Client: The target is the transcriptional repressor SdpR from Clostridia: MDLMQVIKALADETRIRMINILRGGDLCVCELETILNINQSNASRHLVKLTNADILKFYKVAKYVYYKINQDALSEFPFLKDIIEKETAKLKMCLADNERLAKYRNSGLSCDDLKVGKSCFK

The starting design is a 77-residue minibinder: GMTPEEKRKEIKRLKKVEKALIALIAWLKQGVKEAKAANPDPEAPMGDVYKMLLAVSQKSLIDTRERIAELQRELGL

A model of the two together, with the target as the first chain:
């Protein structure tokens, strides 16, 4: 993966927001949509771009697809570690997303709950 | 300790990284300009994304050049 391709994949508001909330742990697609307040098609489009750039990986648990940061990408490009672990957290839009992530984590809700329409947001 | 051969190989690799970072920084500077033109709010999210990527890339370029210079000094160049 070349440096230009990786940075171009990160040069997007939504994709940076995804990277930021995934920093602390893996999330299913429903959780990403709910926390970021984006629809399925929008989320899918961006997740494909990040997986094609090898920034994210995904796996399936039961009926849900989970996304995670690809740690091999951090090893290959050490400055990506600075972006993902330090610099995204400082962005104003990412501070707001971190508050929503914390509220979700404290709610006790799960992917099953989100699928049936439960929410901790108004 | 790196051998002299390992140091020369690392310098060659780092010069390739340096060249890529120079091109990337130029691309990011244009992205900052285009983001400002599209939304002049200095705190617009996309402008902040480009500025953050640019700052990290510029620091990486400085660090790369310093590492090359260090290895060159160790080789007596």
């Amino acid at each position: 993966m070349d440096l230009m391709q990786v940075i171009k994949a990160l040069a997007d508001e939504t994709r940076i927001r995804m990277i930021n909330i995934l920093r602390g742990g893996d999330l299913c697609v429903c959780e990403l949509e709910t926390i970021l307040n984006i629809n399925q098609s929008n989320a899918s489009r961006h997740l494909v771009k990040l997986t094609n750039a090898d920034i994210l990986k995904f796996y399936k648990v039961a009926k849900y697809v989970y996304y995670k940061i690809n740690q091999d990408a951090l090893s290959e490009f050490p400055f990506l570690k600075d972006i993902i672990e330090k610099e995204t957290a400082k962005l104003k839009m990412c501070l707001a997303d971190n508050e929503r992530l914390a509220k979700y984590r404290n709610s006790g809700l799960s992917c099953d709950d989100l699928k049936v329409g439960k929410s901790c947001f108004k | 300790g790196m051998t002299p051969e390992e140091k020369r190989k690392e310098i060659k690799r780092l010069k390739k990284v340096e060249k890529a970072l120079i091109a990337l920084i130029a691309w990011l500077k244009q992205g900052v300009k285009e983001a400002k033109a599209a939304n002049p709010d200095p705190e617009a999210p996309m402008g902040d994304v480009y500025k953050m990527l640019l700052a990290v890339s510029q620091k990486s370029l400085i660090d790369t050049r310093e590492r090359i210079a260090e290895l060159q000094r160790e080789l007596g160049l």

How does it sit?

Consultant: It uses two helices. On the first, L21, L24, W27 and L28 cover target L3, M4, I7, K8 and A11. On the second, V49, M52, L53 and V56 cover a surface including target A11, I16, F79, I83 and L91. Binder loop residue E43 forms a salt bridge with target K92. All structures and binding changes here are computed predictions, not observations.

Client: What do V49I, V56S and S60Y do together?

Consultant: Predicted binding is improved, and this mutant becomes the parent, the design to beat. The larger I49 keeps target I16 and trades A11 for E13 and M93. S56 retains target I83 but releases F79, which Y60 now covers. No single change can take the credit.

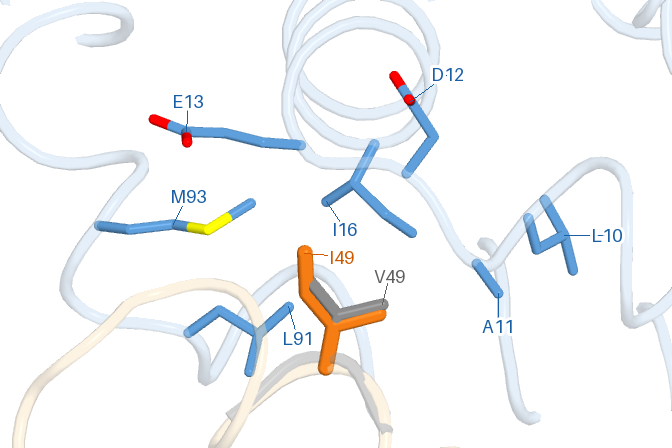
V49I near target E13, I16 and M93, with the old side chain gray, the new orange and target residues blue. Here and below, any dashes link polar atoms that lie close in one sampled model; a bond that most other predictions lack is treated as absent in the text.

Client: What about D48Y with L53I?

Consultant: The modelled interface deteriorates. On the second helix, Y48 rests against target L91, which aspartate only grazed, but I53 loses target I83. Isoleucine branches closer to the backbone than leucine and may fit less well, though either change could be responsible.

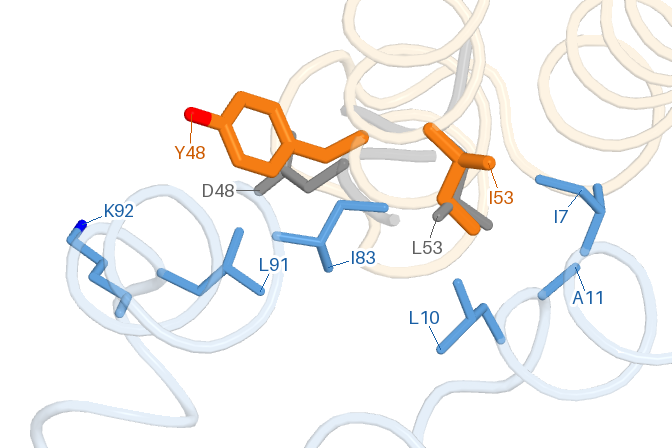
L53I and D48Y with target I7, L10, I83 and L91.

Client: And S56L alone?

Consultant: It is predicted to destabilize the complex greatly. Leucine keeps serine's contact with target I83 and adds E87, so lost contacts don't explain it. Its forked, nonpolar end may sit awkwardly beside that glutamate.

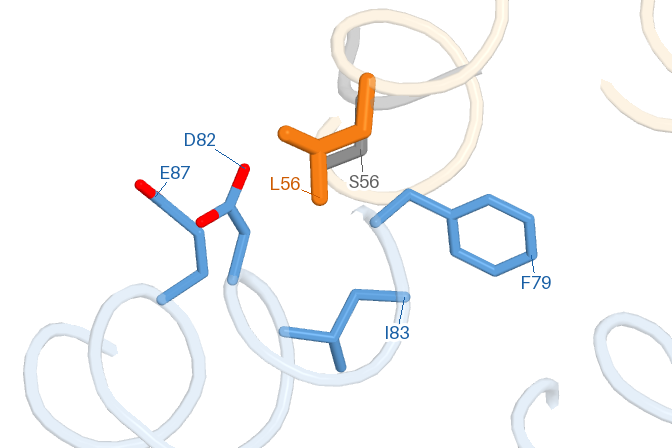
S56L beside target I83 and E87.

Client: How do D48M and S56M fare?

Consultant: Predicted binding is essentially unchanged, so the parent stays. M48 gains target L91 while binder M52 loses it. M56 reaches target I83 and E87, as leucine did, so size alone seems an unlikely problem. Methionine's flexibility may help, or D48M may offset a cost.

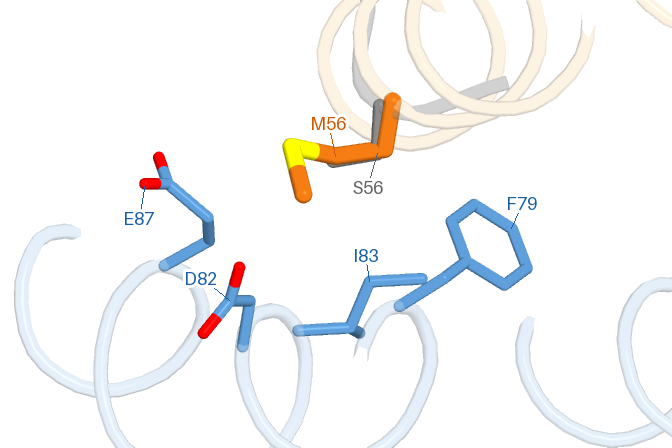
S56M beside target I83 and E87.

Client: What if M52S accompanies L53I?

Consultant: The pair is expected to hurt badly. M52 lay against target I83, E87 and L91, whereas serine hydrogen-bonds to E87 and K90. I53 leaves target L10 and A11, and the binder shifts. Polar bonds may be poor compensation for lost hydrophobic coverage.

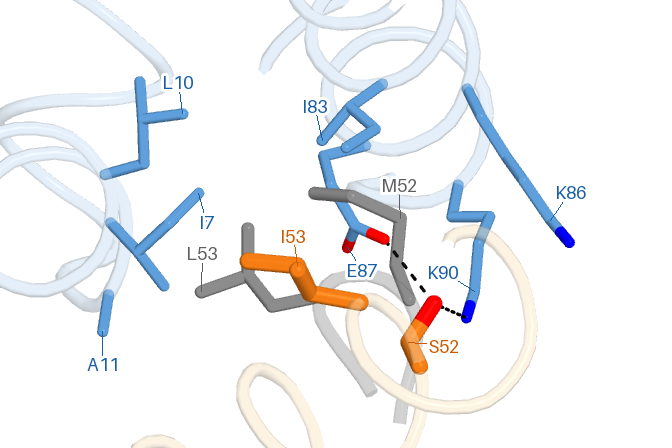
L53I and M52S with target I7, I83, E87 and K90.

Client: And L24F with P45N?

Consultant: Predicted binding is sharply reduced. N45, early in the second helix, keeps proline's partners and adds a hydrogen bond to target E13. But F24 loses target M4, and binder L28 and L53 lose target I7. The rigid ring may disturb its neighbours, though its effect isn't isolated.

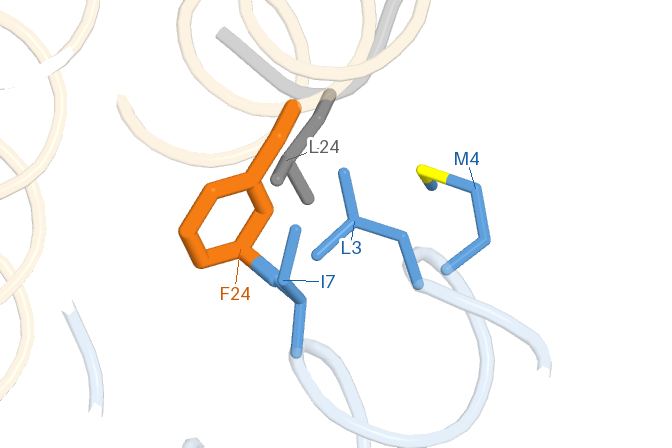
L24F near target L3, M4 and I7.

Client: What does I49H do?

Consultant: The modelled interface deteriorates severely. Histidine keeps target E13 but exchanges I16 and M93 for A11 and D12. Binder P45 also loses its contacts, and binder E43 its salt bridge. A polar ring probably suits this hydrophobic spot poorly.

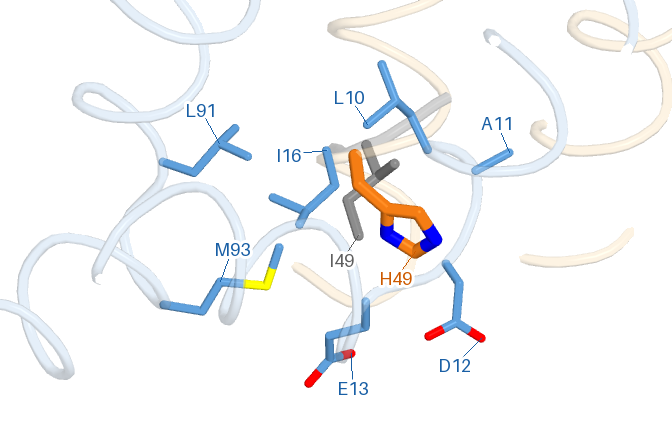
I49H among target A11, D12, E13, I16 and M93.

Client: How about E43Q, P45L and Y60M?

Consultant: Together they are predicted to destabilize the complex. Neutral Q43 gives up the salt bridge to target K92, while L45 adds target L91 and M60 stays against target F79. Binder L53 also loses target I83. The missing charge is one plausible cause.

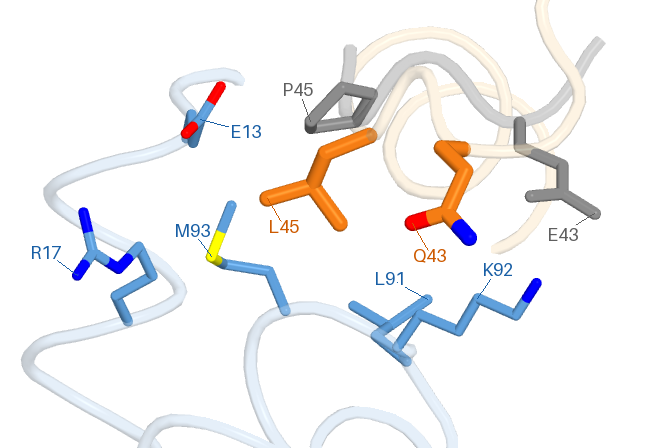
P45L and E43Q with target E13, L91, K92 and M93.

Client: And W27E?

Consultant: This change is expected to hurt. Tryptophan covered target K8 and A11, whereas glutamate meets M4, and binder L53 slips off target I83. A smaller, charged side chain probably cannot replace the ring's broad surface.

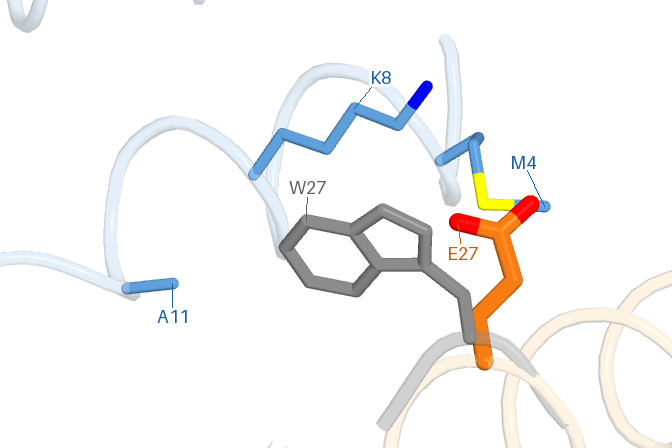
W27E near target M4, K8 and A11.

Client: What happens with L24I?

Consultant: The modelled interface improves, making this mutant the parent. Isoleucine keeps target M4 and I7 and adds L3. Binder W27 gains target I7, although binder L21 loses target L3 and binder L53 loses target I7. Since leucine and isoleucine are the same size, shape probably makes the difference.

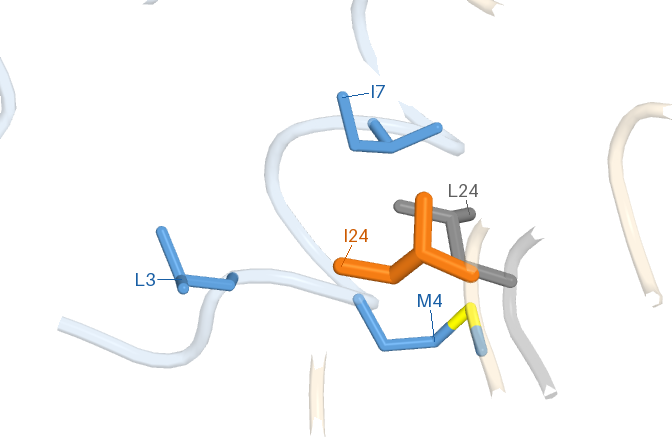
L24I near target L3, M4 and I7.

Client: And V17L with I24Y?

Consultant: Predicted binding is greatly reduced. Binder position 17 only brushes target L3, before and after. Y24 keeps isoleucine's partners and adds a hydrogen bond to the backbone of target M4. The contacts don't explain the drop, but the earlier phenylalanine mutant also suggests that rings fit poorly here.

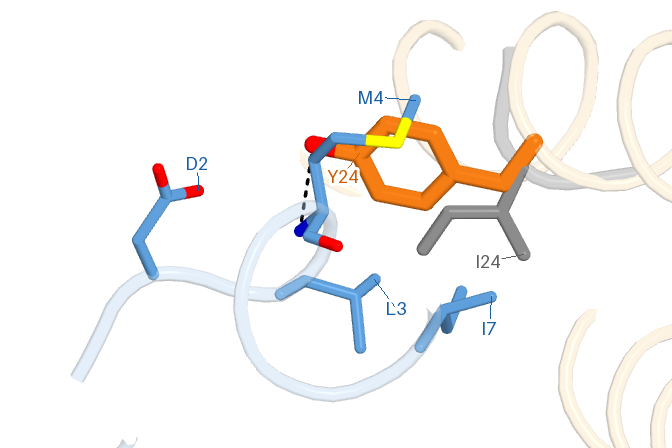
I24Y near target D2, L3, M4 and I7.

Client: What about K51R and Y60G?

Consultant: They are predicted to stabilize the complex, and both pass into the parent. Neither lysine nor arginine at binder position 51 contacts the target consistently, and glycine gives up most of tyrosine's contact with target F79. Elsewhere, binder A20 gains target L3, and binder M52 trades target T88 for I83. Removing the ring may let the helices settle, though R51 could contribute.

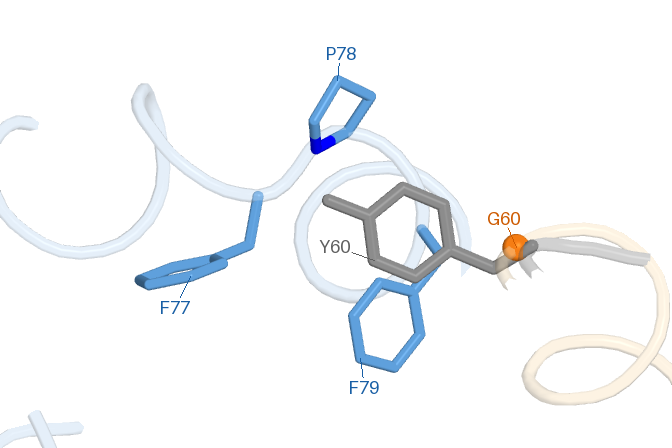
Y60G beside target F77, P78 and F79.

Client: What does A23P do?

Consultant: The modelled interface is about as good as before. Either residue merely skims target M4, and binder R13 gains a hydrogen bond to the backbone of target E76. Proline often strains a helix, but no net cost appears here.

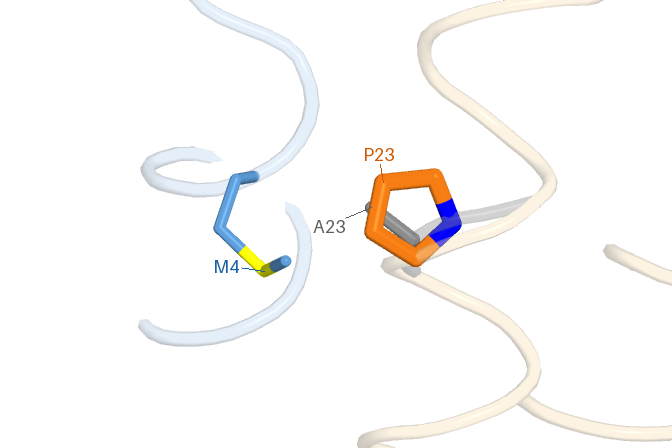
A23P near target M4.

Client: And W27Y?

Consultant: It is expected neither to help nor to hurt. Tyrosine loses target A11 but keeps M4, I7 and K8, suggesting that a smaller aromatic ring suffices. The parent keeps tryptophan.

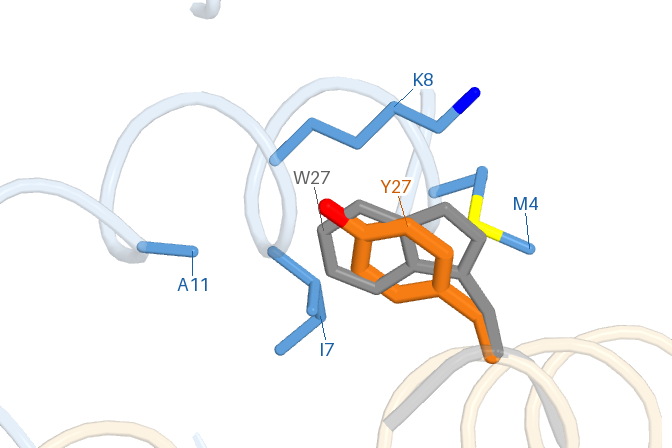
W27Y with target M4, I7, K8 and A11.

Client: How do L53S and G60T fare?

Consultant: They are predicted to destabilize the complex severely. L53 sat against target L10, A11 and I83, while G60 hardly reached target F79. The mutant cannot be placed reliably, so its contacts are unknown. Losing leucine's hydrophobic bulk is the likelier cause.

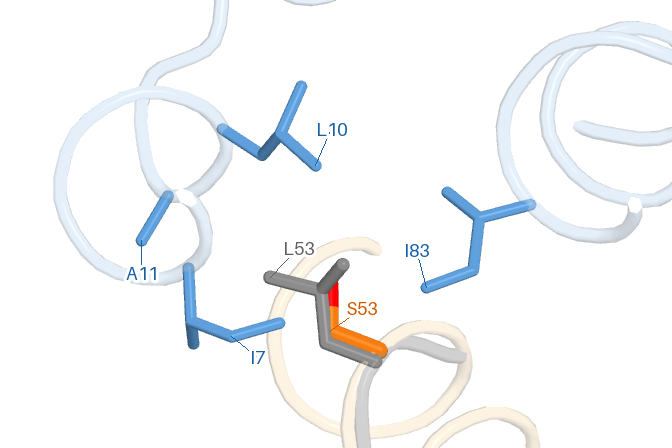
L53S laid onto the parent's pose, near target I7, L10, A11 and I83.

Client: What about I49M?

Consultant: Predicted binding holds about level. Methionine trades target E13 for A11 and D12, as histidine did, but retains I16 and M93. That points to those hydrophobic partners as the important ones.

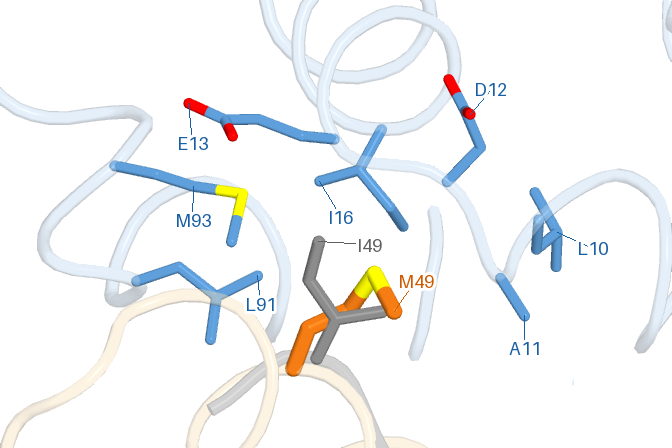
I49M among target A11, D12, I16 and M93.

Client: And V17L, G31M and S57T?

Consultant: The modelled interface neither improves nor deteriorates appreciably. L17 meets target F77 as valine did, and M31, like glycine, finds no lasting partner. T57 leans more on target F79, while contacts elsewhere lapse, including binder W27's with target A11.

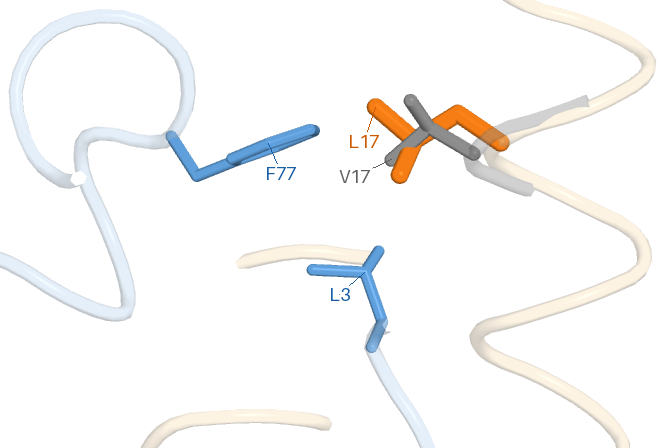
V17L near target L3 and F77.

Client: What happens with I24E and M52V?

Consultant: Predicted binding is reduced. E24 loses target L3 and puts a charge beside M4 and I7. The shorter V52 keeps target E87 but loses I83 and L91. Both changes remove hydrophobic contact, so both may contribute.

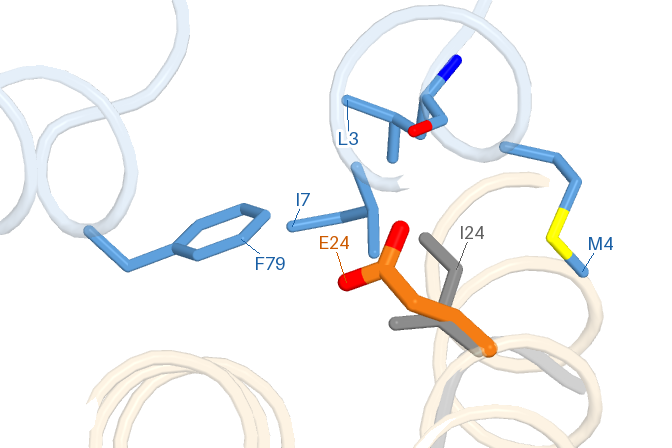
I24E near target L3, M4, I7 and F79.

Client: And D48E?

Consultant: Predicted binding is effectively unchanged. Aspartate only grazed target L91, while the longer glutamate lies against target K92 and hydrogen-bonds to the backbone there and at M93. These bonds may simply replace ones made with water.

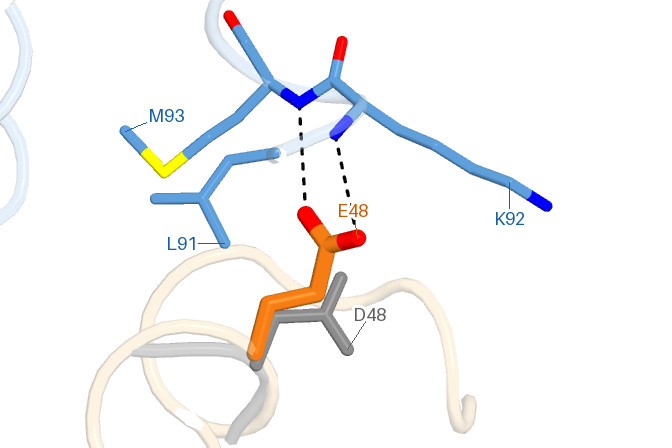
D48E beside target L91, K92 and M93.

Client: Which design ranks highest overall?

Consultant: The parent carrying L24I, V49I, K51R, V56S and S60G relative to the start. Its predicted binding is greatly improved, and its interface is modelled with confidence: GMTPEEKRKEIKRLKKVEKALIAIIAWLKQGVKEAKAANPDPEAPMGDIYRMLLASSQKGLIDTRERIAELQRELGL

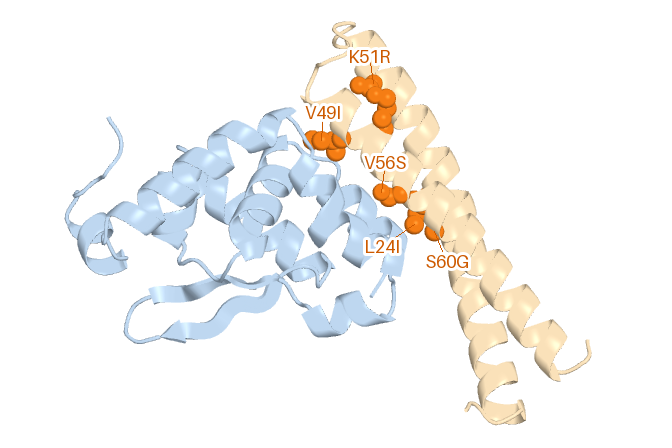
The final complex, target pale blue and binder pale orange, with side chains that differ from the start as orange spheres.

Client: So what does this target want from a binder?

Consultant: The predictions favor well-shaped hydrophobic side chains on both helices. On the first, they favor isoleucine at 24 against target L3, M4 and I7, and tryptophan or tyrosine at 27 over target I7 and K8. On the second, they favor isoleucine or methionine at 49 against target I16 and M93, methionine at 52 across target I83, E87 and L91, and leucine at 53 against target L10, A11 and I83. They also lean toward serine at 56, glycine at 60 and glutamate at 43 opposite target K92. Support for binder positions 43, 52, 53 and 60 comes only from combined changes.

They argue against glutamate at 27, histidine at 49 and leucine at 56, and less certainly against rings or negative charge at 24 and shorter side chains at 52 or 53. Added hydrogen bonds bring no evident predicted gain, so preserve the hydrophobic fit first.